# Strand pairing between a minibinder and a GIN domain protein

## The starting interface

The starting design is a 77-residue minibinder that lays its first two strands alongside two strands of a GIN domain-containing protein from Sphingomonas aerolata. All structures and effects on binding described here are computational predictions, not measurements.

Target sequence: MKGMRLDLAVSGAGSLAVKDAQADQLNATVIGTGRMTLAGRSARARLTVSGPGLIDATALAVDDLVVMQDGVGETRASARRTAQVTNSGAGSVTVAGTAACTVRAAATGPVICGR

Starting binder: PPPPASVFIRIPKDGKPKVEIEATAPLPDGRERTVRLEIDPDRKVRPVREPPEGVEIEVEEEEDTLDIEIRFPPPPN

A model of the two together, with the target as the first chain:
């Protein structure tokens, strides 16, 4: 049952790209203006963007996804089974794929699930 | 001065797949400093090529994880 857990963070104006990730749980956090690009596969993923940065995880195949976004940044992702999205700012979240989506928005930022 | 860019990776000590990462941060003149690392299945961290001058890479072994921090301090000039 125990699988690979991968924790990733970017602070400031930096960028991190991870190719061919193979995880059971992937946690990614961007704080600040930076960017993270994720590709590969993970059974579960938690993506957090705080501030005006970006997580681009469209090439990461995820079964169960959690997105937490605060500020004016952007999260792009894909999910197959479930997606839970909390968007607390004016930024945008896009989740592609077939996942059943639950959205908890505390602000007016757009959330697109399934397109 | 504003804090420098940093990247953090935490990965289990026992891992089967190789993990490849690329971390980049801009310089004030618009050029970029790029670090490419491979983390092998035996969890040795190898730069793919020599890291740019001034980039700091710390690898710390924890109880269950390998923690890697890449910091991009501004150049001295």
């Amino acid at each position: 049952m125990k699988g690979m857990r991968l924790d990733l963070a970017v602070s400031g104006a930096g960028s991190l790209a991870v190719k061919d990730a193979q995880a059971d749980q992937l946690n990614a956090t961007v704080i600040g203006t930076g960017r993270m690009t994720l590709a590969g596969r993970s059974a579960r993923a938690r993506l957090t963007v705080s501030g005006p940065g970006l997580i681009d995880a469209t090439a990461l195949a995820v079964d169960d996804l959690v997105v937490m976004q605060d500020g004016v940044g952007e999260t792009r992702a894909s999910a197959r089974r479930t997606a839970q999205v909390t968007n607390s700012g004016a930024g945008s979240v896009t989740v592609a794929g077939t996942a059943a989506c639950t959205v908890r928005a505390a602000a007016t930022g757009p959330v697109i699930c399934g397109r | 001065p504003p804090p420098p860019a940093s990247v953090f990776i935490r990965i289990p000590k026992d891992g089967k797949p190789k993990v490849e990462i690329e971390a980049t941060a801009p310089l004030p003149d618009g050029r970029e400093r790029t670090v490419r690392l491979e983390i092998d299945p035996d969890r040795k961290v190898r730069p793919v090529r020599e890291p740019p001058e001034g980039v700091e890479i710390e690898v710390e072994e924890e109880e269950d994880t390998l923690d890697i921090e890449i910091r991009f301090p501004p150049p001295p000039n």

Binder strand 1 pairs through backbone hydrogen bonds with target Asp7, Ala9 and Ser11, and strand 2 with target Ser15, Ala17 and Lys19. Binder Val7, Ile9, Ile11 and Ile21 meet a hydrophobic surface formed by target Met4, Leu6, Leu8, Leu16 and Val18. Below, residues belong to the binder unless marked as the target's.

## The paired strands

Step 1 combines I9L, R10V, I21N and E22M. Ile9 rests against target Leu8 and Leu16, and Ile21 against target Leu16 and Val18, while Arg10 and Glu22 pair with target Asp7 and Ala17. The variant is a much poorer predicted binder, with no reliable placement on the target. A polar asparagine among hydrophobic side chains is a plausible cause, though it is not tested alone.

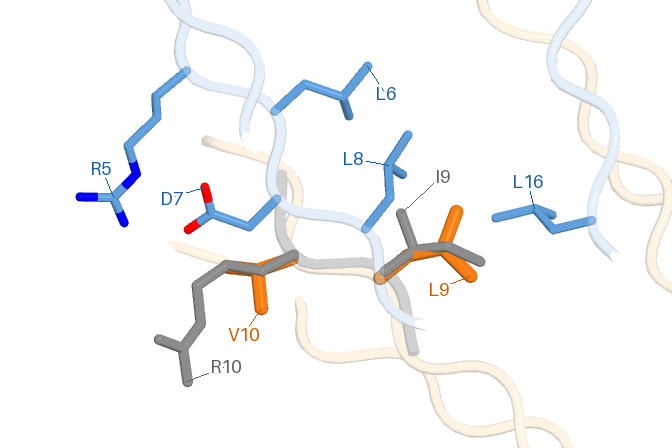
R10V and I9L, with old side chains in gray, new ones in orange, and target Arg5, Leu6, Asp7, Leu8 and Leu16 in blue. Each close-up shows one of several predicted models, with close polar atoms joined by dashes; some don't hold up in repeat predictions, and the text doesn't count them.

Step 2 introduces S6G and A23G. Ser6 pairs with target Ser11, and Ala23 grazes target Ser15 and Leu16. The change is computed to be strongly unfavorable, and no convincing complex emerges. Glycine's flexibility may leave both strands less able to stay extended.

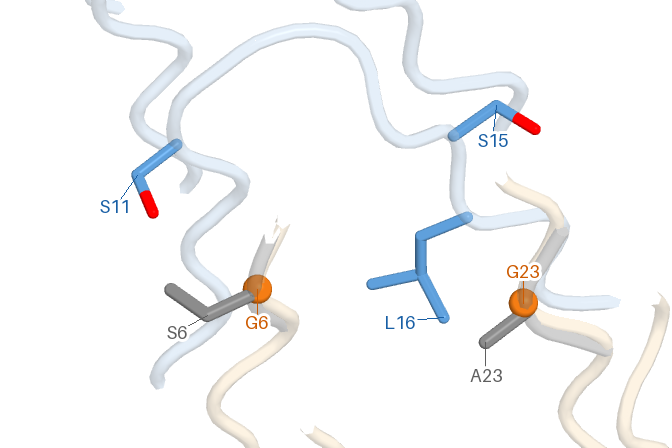
S6G and A23G beside target Ser11, Ser15 and Leu16.

Step 3 makes R10D and E20D. Arg10 lies against target Asp7, while Glu20 pairs with target Lys19 near the like-charged target Asp20. This is a far poorer predicted binder. Both backbone bonds survive, but the binder shifts and its Asp10 sits close to target Asp7, suggesting charge repulsion.

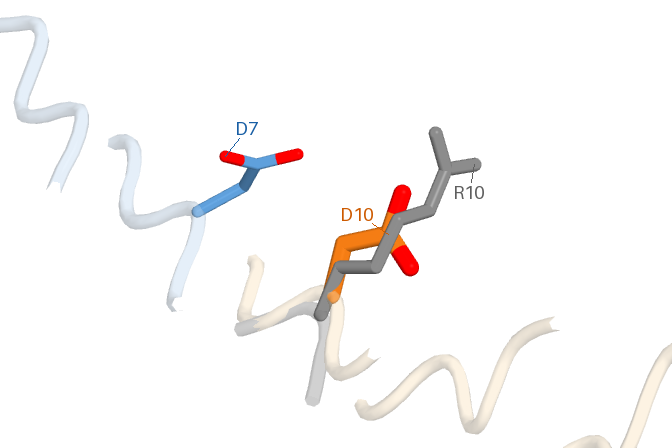
R10D opposite target Asp7.

Step 4 joins E20D to T24V, at positions that pair with target Lys19 and Ser15. The combination is computed to be unfavorable. Both backbone bonds persist, so the contacts offer no explanation, although aspartate generally suits strands less well than glutamate.

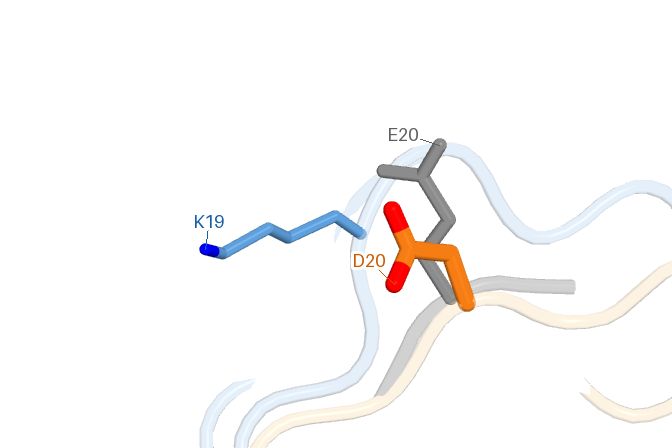
E20D next to target Lys19.

Step 5 tries I9L, P12L, K18Y and I21N. Both isoleucines touch target Leu16, Pro12 meets target Met4 and Arg5, and Lys18 has no lasting partner. The result is a much poorer predicted binder whose position is uncertain. It shares I9L and I21N with step 1, casting suspicion on that pair without separating them.

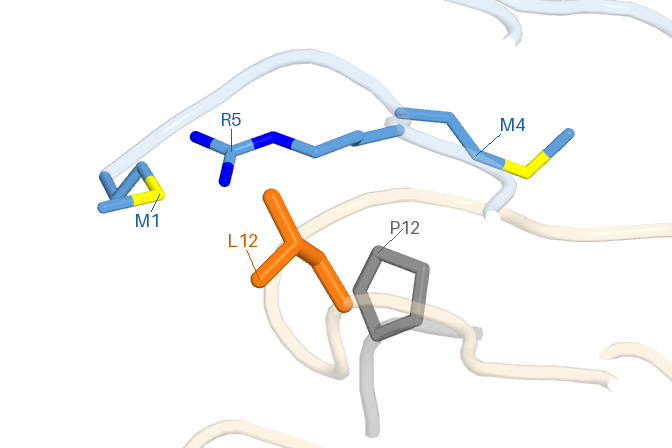
P12L near target Met1, Met4 and Arg5.

Step 6 makes T24S and L66V. Thr24 pairs with target Ser15, whereas Leu66, in strand 6, makes no consistent target contact. The variant is a better predicted binder and replaces the starting design as the current lead. Ser24 keeps the backbone bond and Val66 gains no partner, leaving the improvement unexplained.

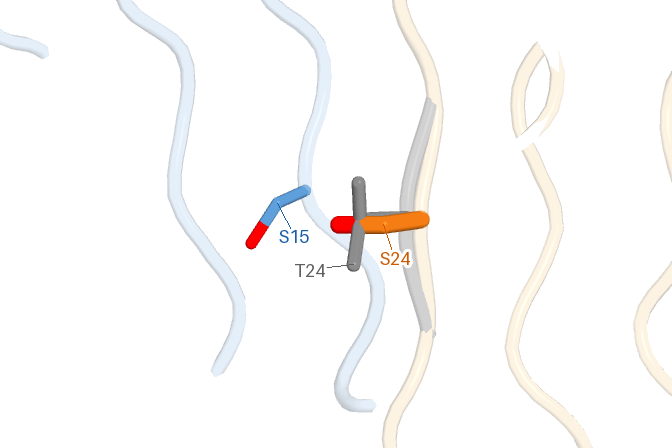
T24S alongside target Ser15.

## Side chains along the hydrophobic surface

Step 7 introduces V7Y and R36Y. Val7 leans on target Leu16, and Arg36, in strand 3, has no regular target contact. The pair is computed to be highly unfavorable. Tyr7 reaches target Val10, Gly14, Ser15 and Leu16 and hydrogen-bonds to that serine's backbone, but Ile21 loses target Leu16. The large ring may win its contacts by disturbing existing packing.

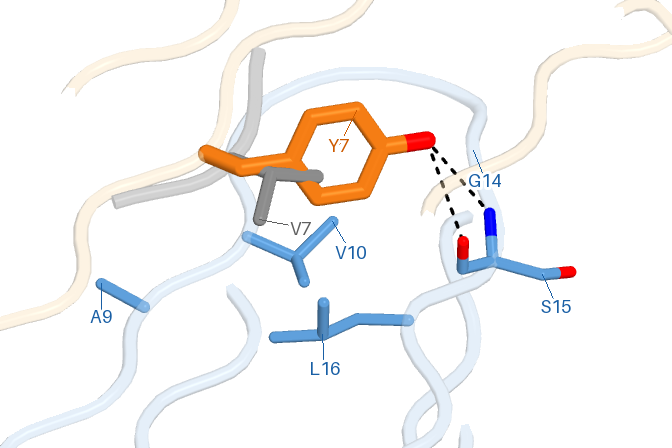
V7Y among target Val10, Gly14, Ser15 and Leu16.

Step 8 combines F8D and I9L. Phe8 pairs with target Ala9, and Ile9 contacts target Leu8 and Leu16. This design is a much poorer predicted binder than the current lead. Those contacts remain, and Lys16 adds one with target Gln22. The cost may instead lie in strand stability, since both new residues favor strands less than those they replace.

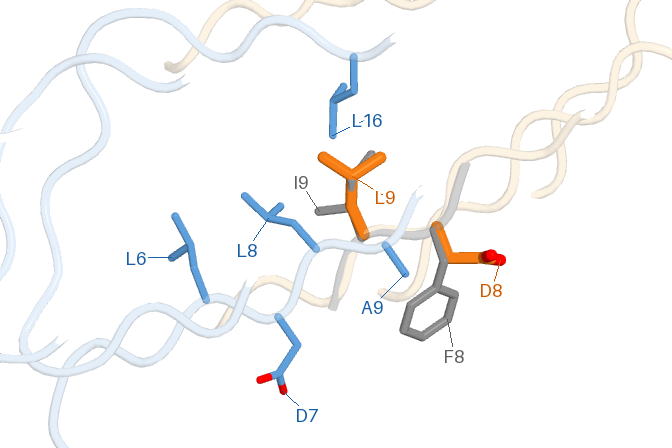
I9L and F8D with target Leu8, Ala9 and Leu16.

Step 9 tests E22P and D67E. Glu22 pairs with target Ala17, while Asp67 in strand 6 lacks a stable partner. The edits are computed to be strongly unfavorable. Pro22 keeps a backbone bond and nestles against target Ala17, Arg10 forms a salt bridge with target Asp7, and Lys16 meets target Gln22. However, Pro12, Glu20 and Ile21 lose their links to target Arg5, Lys19 and Leu16, respectively. Proline, rigid and lacking an amide hydrogen, probably distorts strand 2.

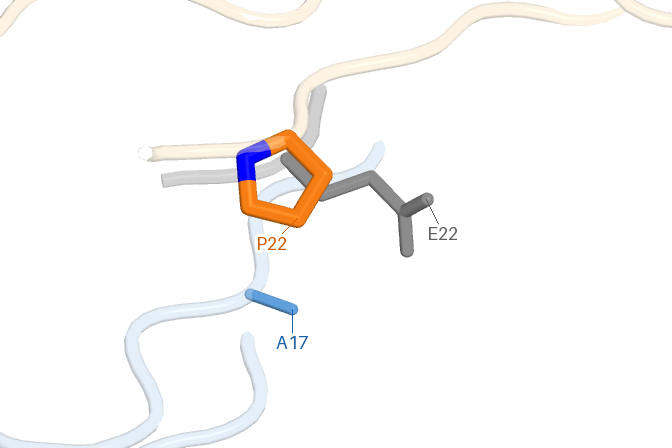
E22P across from target Ala17.

Step 10 applies R10V, I11V, E20D and S24T. Ile11 sits against target Met4 and Leu6, and the others pair with target Asp7, Lys19 and Ser15. A far poorer predicted binder results. The backbone bonds hold, but Val11 only brushes the target and Pro12 loses target Arg5. Shortening residue 11 may contribute, as may undoing the serine from step 6.

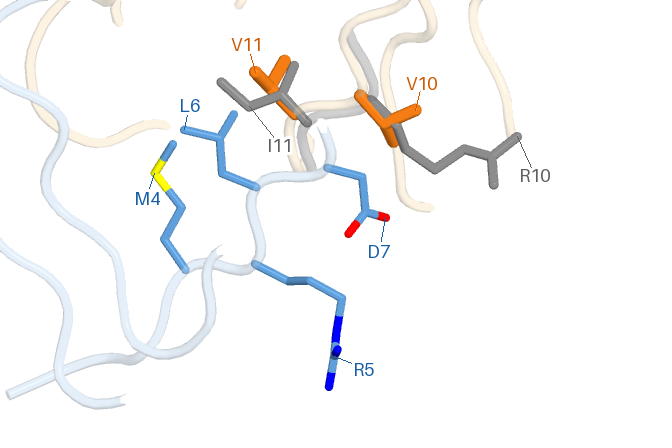
R10V and I11V beside target Met4, Arg5, Leu6 and Asp7.

Step 11 makes K16E and A23V. Loop residue Lys16 lightly contacts target Met4, as Ala23 does target Ser15 and Leu16. The change is computed to be very unfavorable. Both new residues touch the target only faintly, while Ile21 separates from target Leu16 and Val18. The branched valine may wedge strand 2 away.

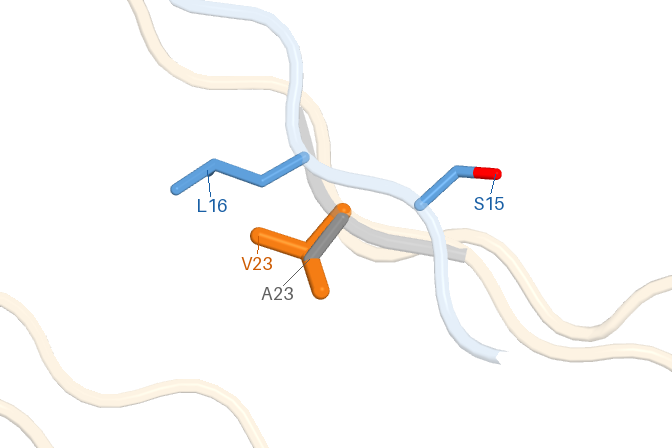
A23V near target Ser15 and Leu16.

## The strands and their connecting loop

Step 12 introduces P4D and V19L. Pro4 skims target Ser11 and Gly12, and Val19 hardly reaches target Met4 and Val18. The variant is a better predicted binder and becomes the current lead. Asp4 forms a backbone hydrogen bond with target Ala13, and Leu19 settles against target Leu6, Val18 and Ala21. Longer strand pairing and fuller hydrophobic packing could each contribute.

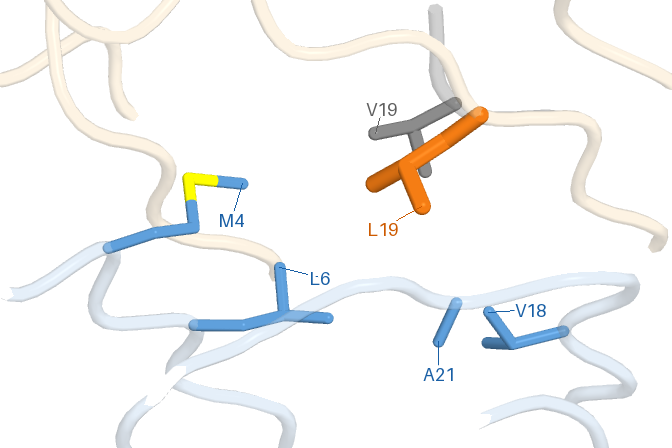
V19L amid target Met4, Leu6, Val18 and Ala21.

Step 13 tries D14E and E22V. Asp14 in the loop has no persistent target contact, and Glu22 pairs with target Ala17. Predicted binding is essentially unchanged, and neither edit is kept. Glu14 finds no partner and Val22 retains the pairing, suggesting that position 22 works mainly through its backbone.

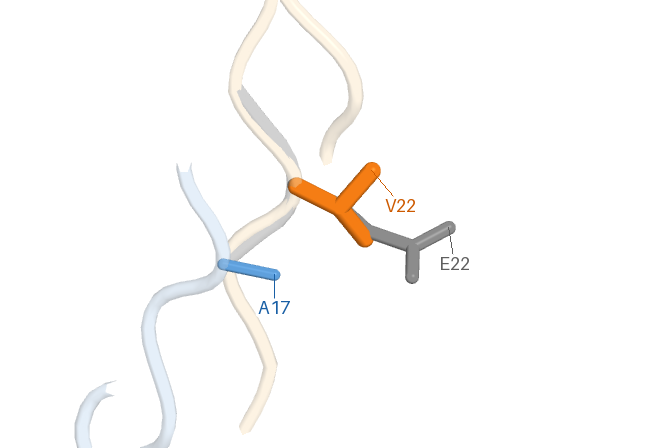
E22V beside target Ala17.

Step 14 combines S6E, P12S, D14E and R43G. Ser6 pairs with target Ser11 and Pro12 touches target Met4, while Asp14 and strand 4's Arg43 have no steady partners. The set is computed to be favorable, and all four edits enter the current lead. Glu6 keeps its pairing, Ser12 lies against target Arg5 and hydrogen-bonds to its backbone, and Glu14 contacts target Lys2. Serine offers an amide hydrogen and a hydroxyl that proline lacks, plausibly extending the pairing, but its effect is not isolated.

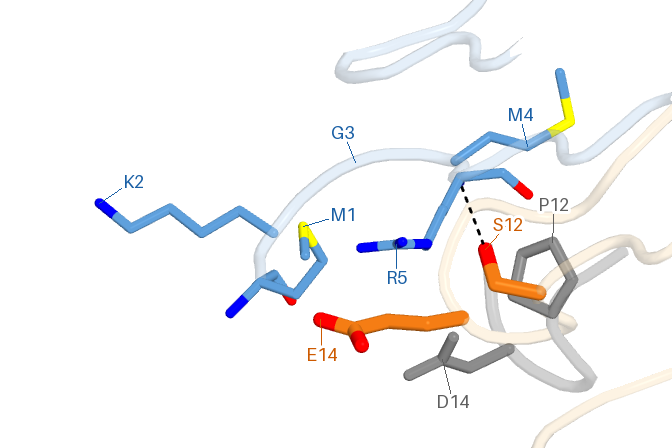
P12S and D14E along target Met1 through Arg5.

Step 15 makes E6S, R10W, I11Y and G15V. Glu6 and Arg10 pair with target Ser11 and Asp7, Ile11 contacts target Met4 and Leu6, and Gly15 grazes target Gly3 and Met4. This is a poorer predicted binder. The pairing holds, Trp10 adds target Arg5 and Val15 presses on target Gly3, but Tyr11 gives up target Leu6. Tyrosine may fit this site less closely than isoleucine.

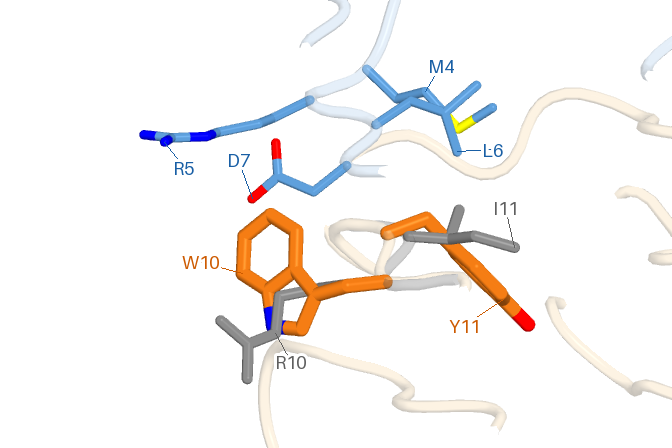
R10W and I11Y with target Met4, Arg5, Leu6 and Asp7.

Step 16 introduces K16L in the loop and T65E in strand 6, where neither old residue steadily touches the target. The pair is computed to be roughly neutral, and the current lead stands. Leu16 gains target Met4 as Ile11 loses it, and Leu19 releases target Val18 and Ala21. The gain and losses may cancel.

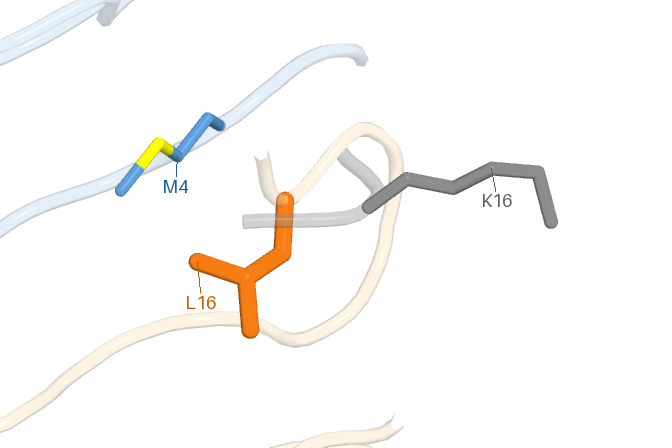
K16L near target Met4.

Step 17 applies F8L, R10E, L19K and A23V. Phe8 and Arg10 pair with target Ala9 and Asp7, Leu19 contacts target Leu6, Val18 and Ala21, and Ala23 skims target Ser15 and Leu16. The variant is a much poorer predicted binder and cannot be placed with confidence. A charged lysine in a hydrophobic site and a glutamate facing target Asp7 are both likely liabilities.

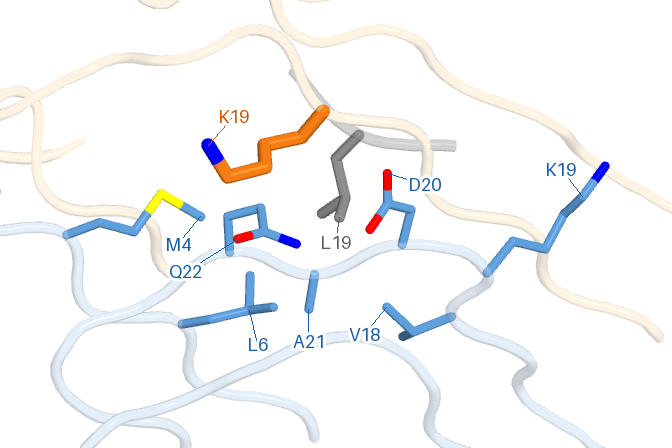
L19K among target Met4, Leu6, Val18 and Ala21.

Step 18 brings together K16L and E22V. Lys16 has no regular partner, and Glu22 pairs with target Ala17. The design is a comparable predicted binder and is not carried forward. Val22 keeps the backbone bond and Leu16 meets target Met4, while Leu19 loses target Leu6 and Ala21. Packing again appears to be traded between sites.

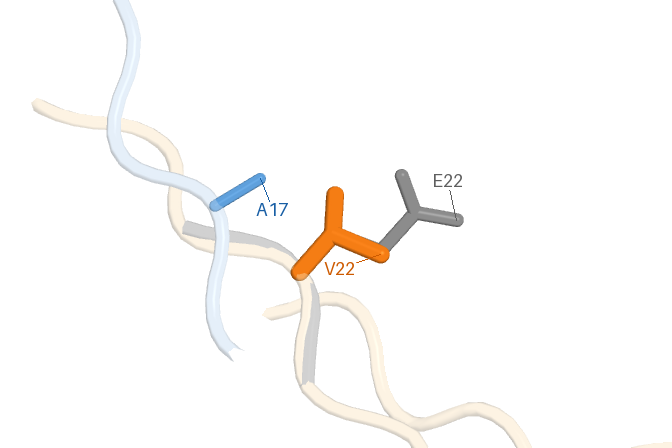
E22V opposite target Ala17.

## The whole interface

The best design is the one from step 14, a far better predicted binder than the start, with a confidently modelled interface. It carries P4D, S6E, P12S, D14E, V19L, T24S, R43G and L66V.

Final binder: PPPDAEVFIRISKEGKPKLEIEASAPLPDGRERTVRLEIDPDGKVRPVREPPEGVEIEVEEEEDTVDIEIRFPPPPN

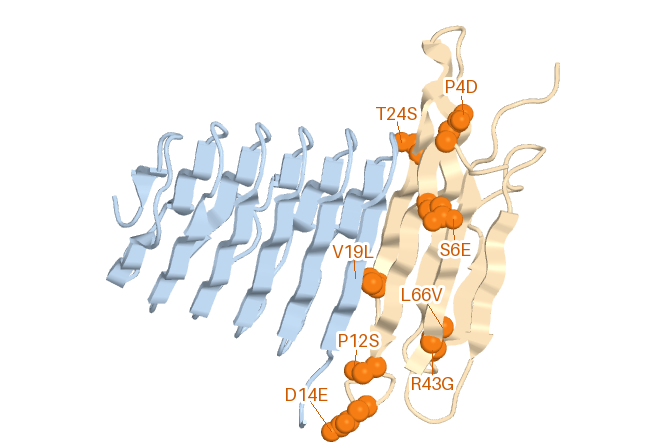
The final complex, with the target in pale blue, the binder in pale orange and side chains that differ from the start as orange spheres.

The predictions favor two long, regular strands. Binder positions 4, 6, 8, 10 and 12 pair with target Ala13, Ser11, Ala9, Asp7 and Arg5, and positions 20, 22 and 24 with target Lys19, Ala17 and Ser15. The favored combinations replace proline with aspartate at 4 and serine at 12, place serine at 24, and retain Phe8, Arg10 and Glu20. Position 22 accepts glutamate or valine.

Against the target's hydrophobic surface, the predictions favor closely fitting aliphatic side chains: Val7, Ile9, Ile11, Leu19 and Ile21, with a small alanine at 23. They argue against glycine or proline within the paired stretches, acidic residues at 10, polar or charged residues at 19 and 21, and tyrosine at 7 or 11. These preferences are inferred from grouped edits, but together they suggest that extra contacts help little when they displace existing pairing or packing.